Engineer: The target is an archaeal DUF4258 domain-containing protein: MIYLYIPRYLFGQGRKILLSSHALQRADQRRISIELVRNALLCGKCEKTGKNSLRFCKRFRKGIVVCVAVQKNEVILVKTVEWKKS

The starting nanobody, numbered sequentially like the target, is: QVQLQESGGGLVQAGGSLRLSCAASGSTSNIFAMGWYRQAPGKEREFVAAIFIAGNTKYADSVKGRFTISRDNAKNTVYLQMNSLKPEDTAVYYCAVAKNISGRNVYWGQGTQVTVSS

Predicted complex (target, then binder):
Amino acid sequence: MIYLYIPRYLFGQGRKILLSSHALQRADQRRISIELVRNALLCGKCEKTGKNSLRFCKRFRKGIVVCVAVQKNEVILVKTVEWKKS
Amino acid sequence: QVQLQESGGGLVQAGGSLRLSCAASGSTSNIFAMGWYRQAPGKEREFVAAIFIAGNTKYADSVKGRFTISRDNAKNTVYLQMNSLKPEDTAVYYCAVAKNISGRNVYWGQGTQVTVSS
Repeated sequence: MIYLYIPRYLFGQGRKILLSSHALQRADQRRISIELVRNALLCGKCEKTGKNSLRFCKRFRKGIVVCVAVQKNEVILVKTVEWKKS
Repeated sequence: QVQLQESGGGLVQAGGSLRLSCAASGSTSNIFAMGWYRQAPGKEREFVAAIFIAGNTKYADSVKGRFTISRDNAKNTVYLQMNSLKPEDTAVYYCAVAKNISGRNVYWGQGTQVTVSS
């Protein structure tokens, strides 16, 4: 797992984002750089997709990066990353 | 661009209640968090309460048990129910909306005055 540091936050405490081993493996397999993943998580659009499930999306020149995550207490755990299918 | 419209402030006696509302309009499809700050004369702005996209909430210690934040997702409106008000709760209350986690895309309301008299 890798922590993504959030250098500034609002509303009390900062947020921790963890990339799971599976998400890191998928990023490597799908050739999604960690910089794109980080940018999509920090600056992308966030949607609620289930009770504790979140989806972060951001368009880049190569396509749209999608990060699938869950909210666990004060932590957002990224389960997988992918290019959006057209 | 998100526009915020606050309402519900006013004058109330200690022990009383007020309900603040903040309606968000414009580009509202991707609101990560909504919440409230307050600022009393001569003091720094302080965090009061927030509600996040997943539904979880957070409160400043000074208001826990007395204030309740809630949200109407259909209207993109956040509410702050303030009970057991004290003179030290007197402040301008500001609504804030964060569009992402980074804190770089935050919008603020104009503020609404809450005055709690002894």

Analyst: All structures and effects here are computed predictions, not measurements.

Engineer: What do F32E in CDR1 and A96L in CDR3 do?

Analyst: They are expected to reduce affinity sharply. The binder's F32 rests against target C46 and I76, and its A96 against target F11. The mutant has no reliable pose, so either charge on a greasy patch or crowding near F11 could be responsible.

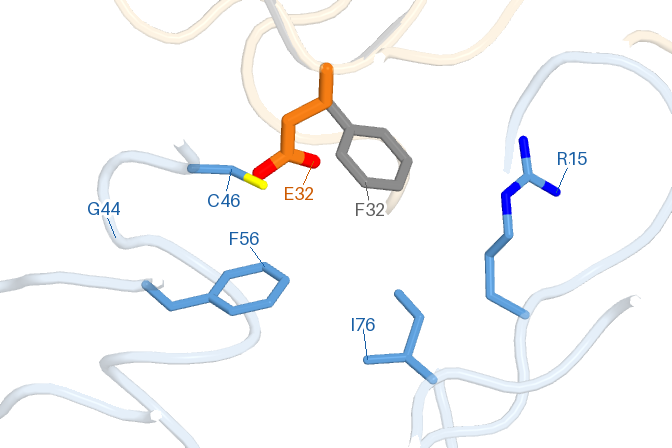
F32E overlaid on the earlier pose near target C46, F56 and I76, with the old side chain gray, the new one orange and target residues blue. Dashes in these pictures mark polar contacts in a single prediction; the text goes by what most predictions agree on, which may be fewer bonds.

Engineer: And F32D alone?

Analyst: That too is expected to reduce affinity greatly, with no trustworthy placement. This mutation suffices by itself, probably because a short, charged aspartate cannot replace a ring against target C46 and I76.

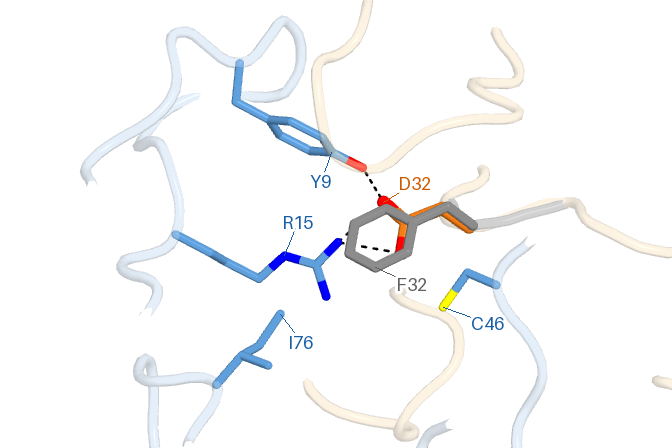
F32D with target R15, C46 and I76.

Engineer: What about G35E, A50V and A96L?

Analyst: A large reduction in affinity is expected. These small binder residues all lie by target F11, with G35 only grazing it. Larger ones may leave that ring no room, though the uncertain pose prevents singling one out.

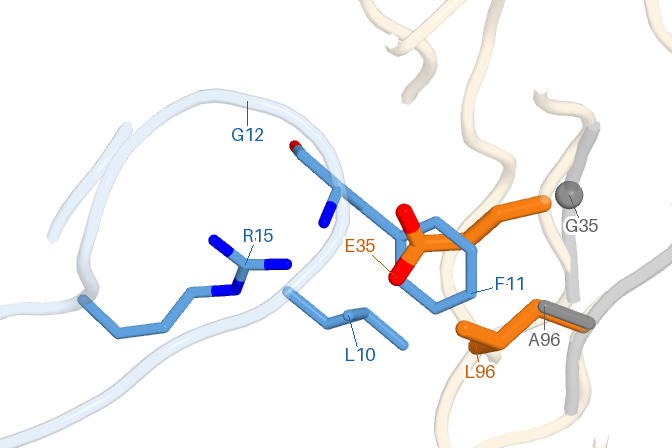
A96L and G35E overlaid on the earlier pose near target L10, F11 and G12.

Engineer: How does N100D in CDR3 fare?

Analyst: Affinity is expected to stay about the same. Asparagine touches target L42 and C43, while the similarly shaped aspartate keeps only C43. The charge seems tolerated, but we keep the starting sequence.

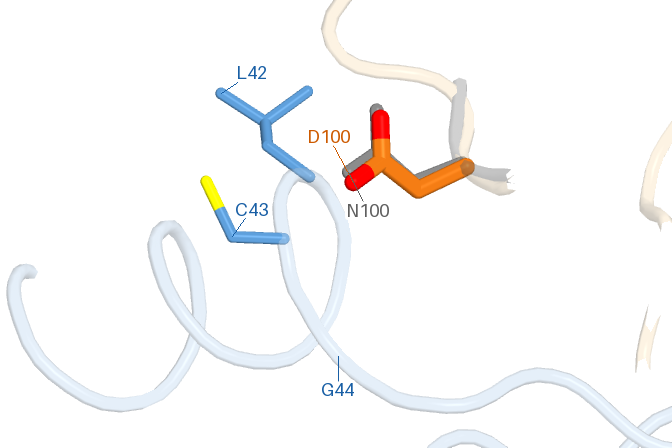
N100D beside target L42, C43 and G44.

Engineer: Suppose that loop takes N100L, S102K and G103L.

Analyst: The combination is expected to reduce affinity severely. The binder's S102 normally makes a backbone hydrogen bond with target L42, and G103 brushes target R8. Bulkier residues might distort this turn, but no dependable pose shows how.

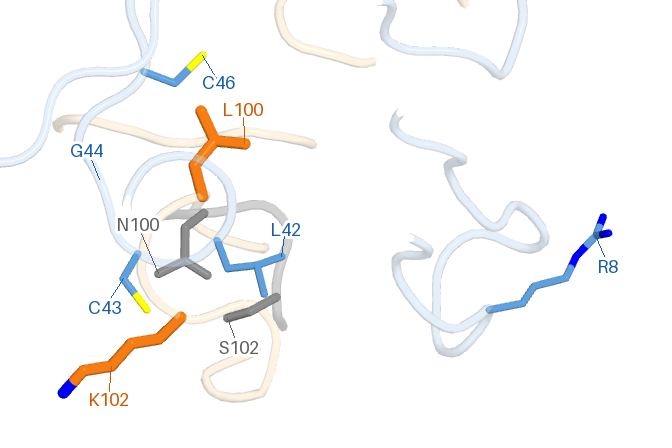
N100L and S102K near target R8, L42 and C43.

Engineer: What happens with F32W?

Analyst: Expected affinity is essentially unchanged. Tryptophan retains target C46 and I76 and also reaches target L54. A larger aromatic ring apparently fits, without clear benefit here, so F32 stays.

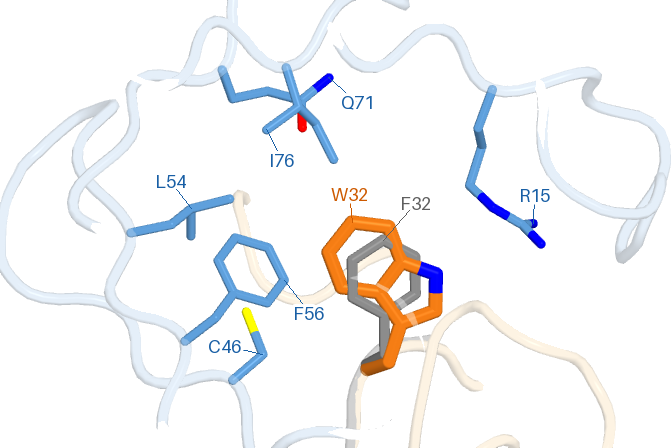
F32W among target C46, L54 and I76.

Engineer: And F32V with N56H and N100H?

Analyst: They are expected to reduce affinity substantially, and the binder's position becomes uncertain. Valine removes the ring facing target C46 and I76, a plausible cause. However, the histidines also replace asparagines beside target Q71 and L42, respectively, and may contribute.

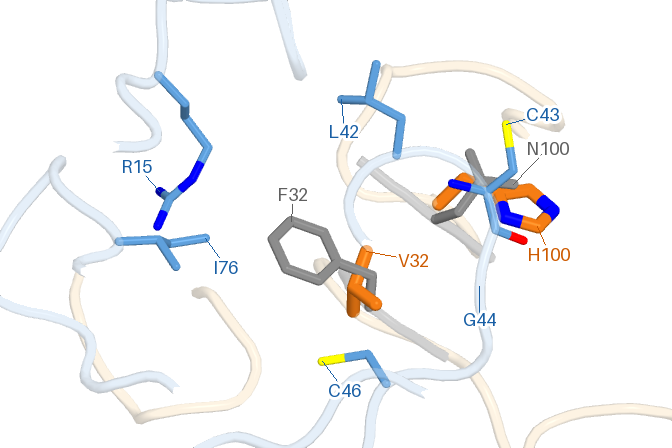
N100H and F32V near target L42, C43, C46 and I76.

Engineer: What does A96S do?

Analyst: It is expected to leave affinity about level. Serine touches target F11 as alanine does, suggesting that a small side chain fits even when polar. Nearby contacts shuffle, with the binder's A98 gaining target L10 and V106 losing it. Alanine stays.

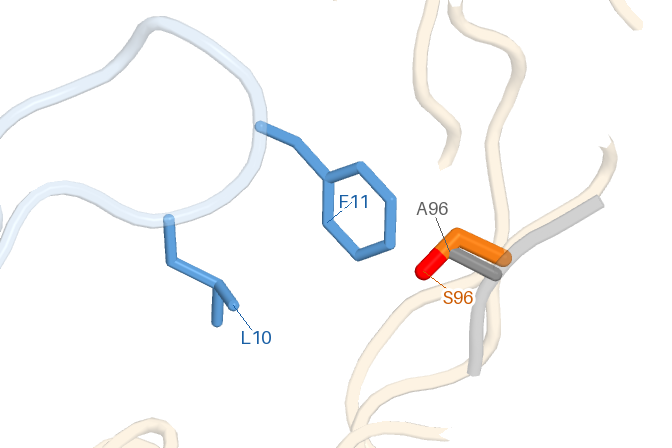
A96S beside target L10 and F11.

Engineer: How about I53L and N56D in CDR2?

Analyst: This pair is expected to enhance affinity, and it becomes the working design. Binder L53 keeps the contacts with target C46, E47 and K48 and adds target L54. Where N56 only skimmed target Q71, aspartate hydrogen-bonds to it and forms a salt bridge with target R15. The binder's F32 also picks up target L10 and R15. Both charge pairing and closer packing could help, and their shares cannot be separated.

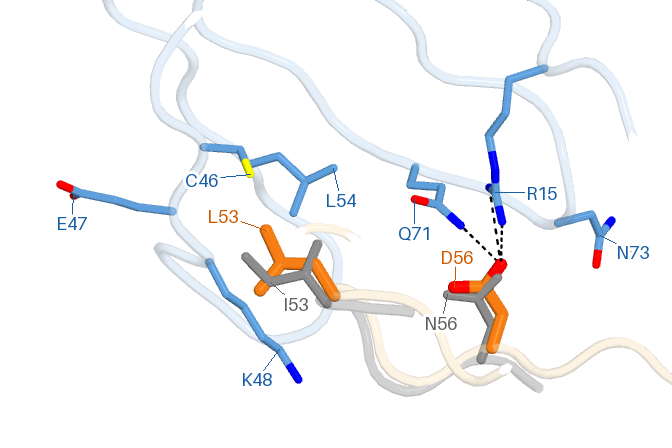
I53L and N56D with target R15, C46, K48, L54 and Q71.

Engineer: What does F32W do in this background?

Analyst: Here it is expected to enhance affinity, and we carry it forward. Phenylalanine now contacts target L10, R15 and C46; tryptophan exchanges L10 for I76, while binder Y37 and V106 pick up L10. The CDR2 mutations may have shifted the fit to favor a broader ring, so a neutral mutation can merit another look once its surroundings change.

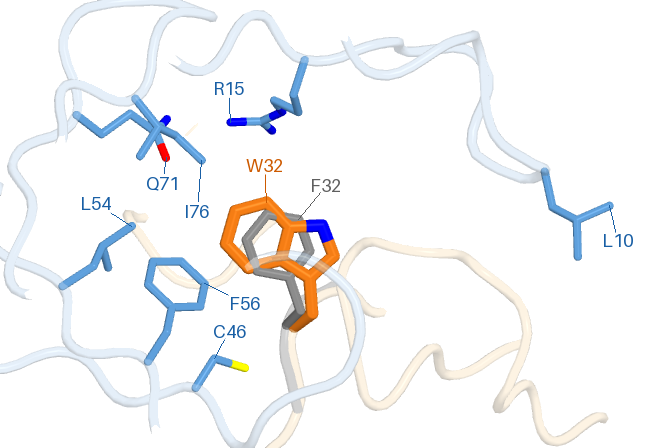
F32W among target L10, R15, C46 and I76.

Engineer: And A50K in CDR2?

Analyst: It is expected to reduce affinity. Lysine still touches target F11 and adds a hydrogen bond to its backbone, but the binder's F47 and F52 both lose contact with that residue. The new bond probably fails to repay the disturbed aromatic packing, so we retain alanine.

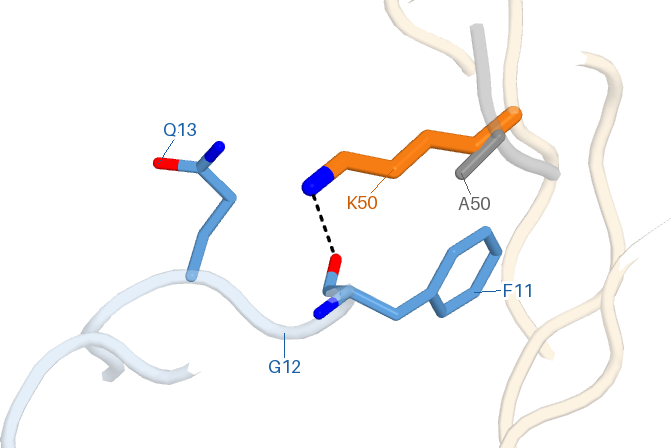
A50K beside target F11, G12 and Q13.

Engineer: What comes of N30G in CDR1?

Analyst: Little change in affinity is expected. Asparagine leans on target K45, whereas glycine scarcely reaches K45 or C46. That side-chain contact seems to contribute little, and the working design stands.

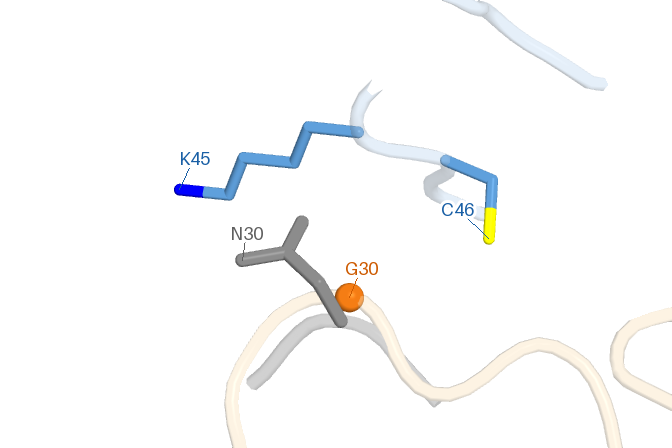
N30G near target K45 and C46.

Engineer: What about A54L, I101M and V106T?

Analyst: Together they are expected to enhance affinity, and all join the working design. At binder position 54, alanine touches only target Q71, while leucine also reaches K48, N52 and the target's own L54. In CDR3, M101 preserves isoleucine's contacts with target I6, L42 and F56 and its backbone hydrogen bond to L42, then adds L41 and I76. Binder T106 stays against target L10. Fuller hydrophobic packing is a likely explanation, though no mutation can be credited individually.

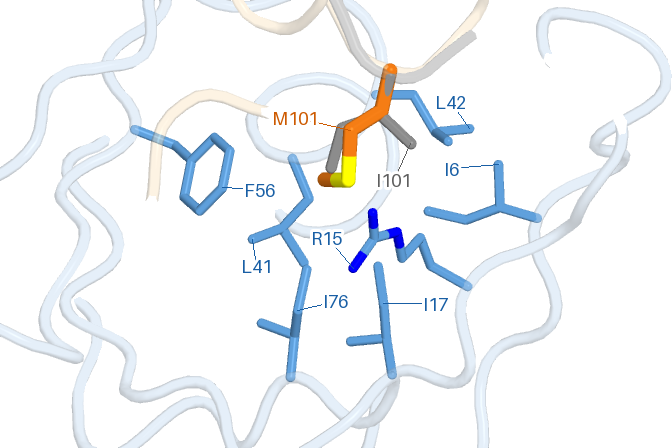
I101M among target I6, L41, L42, F56 and I76.

Engineer: How do G35Y and L54F fare?

Analyst: They are expected to reduce affinity drastically, leaving no credible pose. Tyrosine may crowd target F11, which glycine barely meets. Phenylalanine may also be too bulky for leucine's place by target K48 and N52. Neither is adopted.

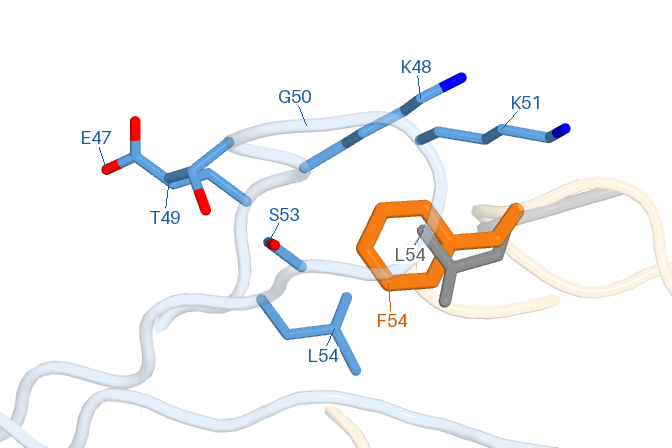
L54F overlaid on the earlier pose near target K48, G50 and L54.

Engineer: And A33W, F52T and L54S?

Analyst: A steep reduction in affinity is expected. Binder W33 adds target L10 to alanine's contact with F11, but T52 loses phenylalanine's hold on target F11, Q13 and R15. Binder S54 hydrogen-bonds to target Q71 while giving up K48 and N52. The binder's W32, L53 and M101 shed contacts too. Lost packing probably outweighs the additions, and the working design remains.

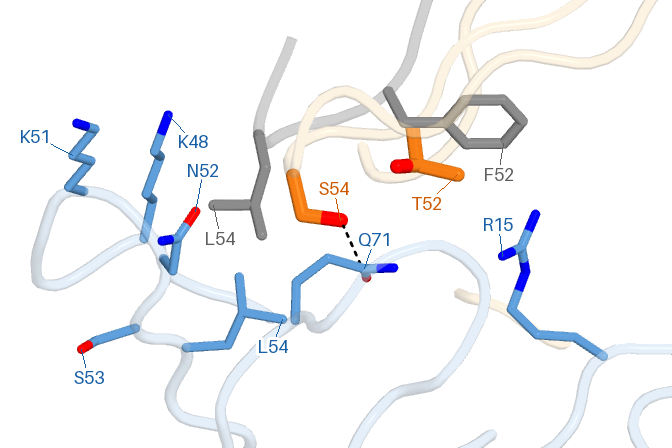
L54S and F52T near target R15, K48, N52 and Q71.

Engineer: What is the effect of G35L with N100M?

Analyst: They are expected to reduce affinity heavily, with no settled pose to inspect. Leucine adds bulk beside target F11, and methionine replaces the compact asparagine against target L42 and C43. Every design enlarging G35 fares badly, but each carries other mutations, so crowding remains an inference.

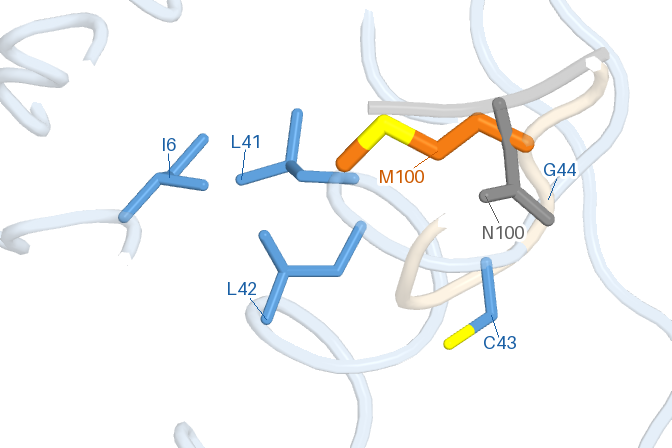
N100M overlaid on the earlier pose near target L41, L42 and C43.

Engineer: And N30S with S102A?

Analyst: Affinity is expected to hold roughly steady, so neither is kept. Binder S30 still touches target K45 and adds a hydrogen bond to the C46 backbone. Binder A102 preserves both the packing and the backbone hydrogen bond with target L42, suggesting that serine's hydroxyl is dispensable.

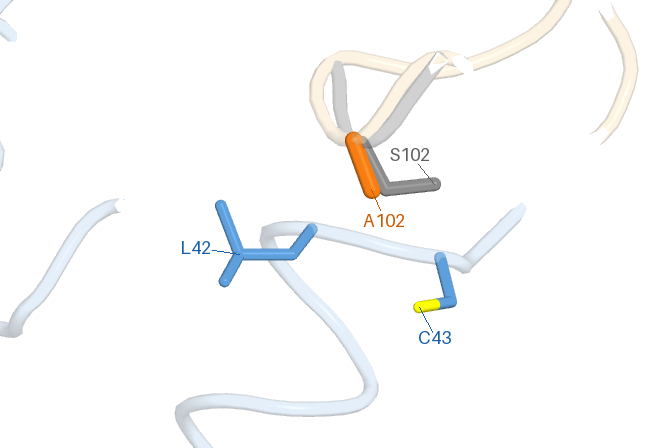
S102A beside target L42 and C43.

Engineer: Which design is best overall?

Analyst: The one carrying F32W, I53L, A54L, N56D, I101M and V106T. It has a confidently modelled interface and is expected to enhance affinity greatly over the start. Its sequence is: QVQLQESGGGLVQAGGSLRLSCAASGSTSNIWAMGWYRQAPGKEREFVAAIFLLGDTKYADSVKGRFTISRDNAKNTVYLQMNSLKPEDTAVYYCAVAKNMSGRNTYWGQGTQVTVSS

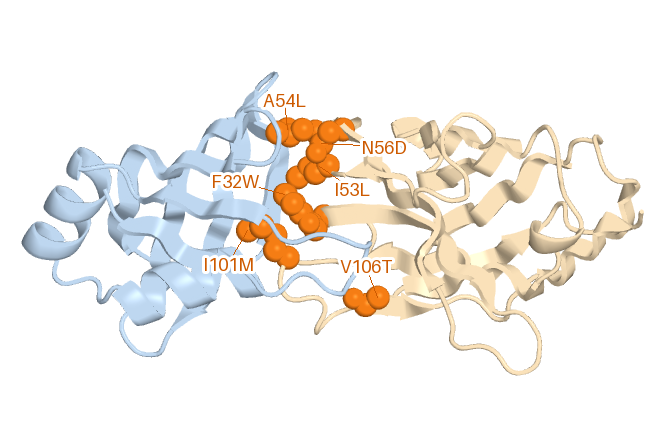
The final complex, with the target pale blue, the binder pale orange and side chains differing from the start as orange spheres.

Engineer: So what does this target want from a binder?

Analyst: The predictions favor a snug cradle for target F11. Binder Y37, F47 and F52 supply aromatic walls, with Y37 also hydrogen-bonding to the F11 backbone, while small residues at 33, 35, 50, 96 and 98 appear to leave it room.

They also favor covering the hydrophobic patch around target C46, L54, F56 and I76. That means an aromatic at binder position 32, preferably tryptophan in the later background, with leucines at 53 and 54 and methionine at 101 extending the coverage. Binder D56 pairs with target R15, and K58 with target E74. CDR3 meets target L42 through backbone hydrogen bonds, with compact residues at 100 and 102, while position 30 appears forgiving.

They disfavor an acidic residue at 32 and lysine at 50. With less certainty, since the mutations come in groups, they argue against added bulk around target F11 or in the CDR3 turn, and against trading the packing at binder 52 and 54 for small polar side chains.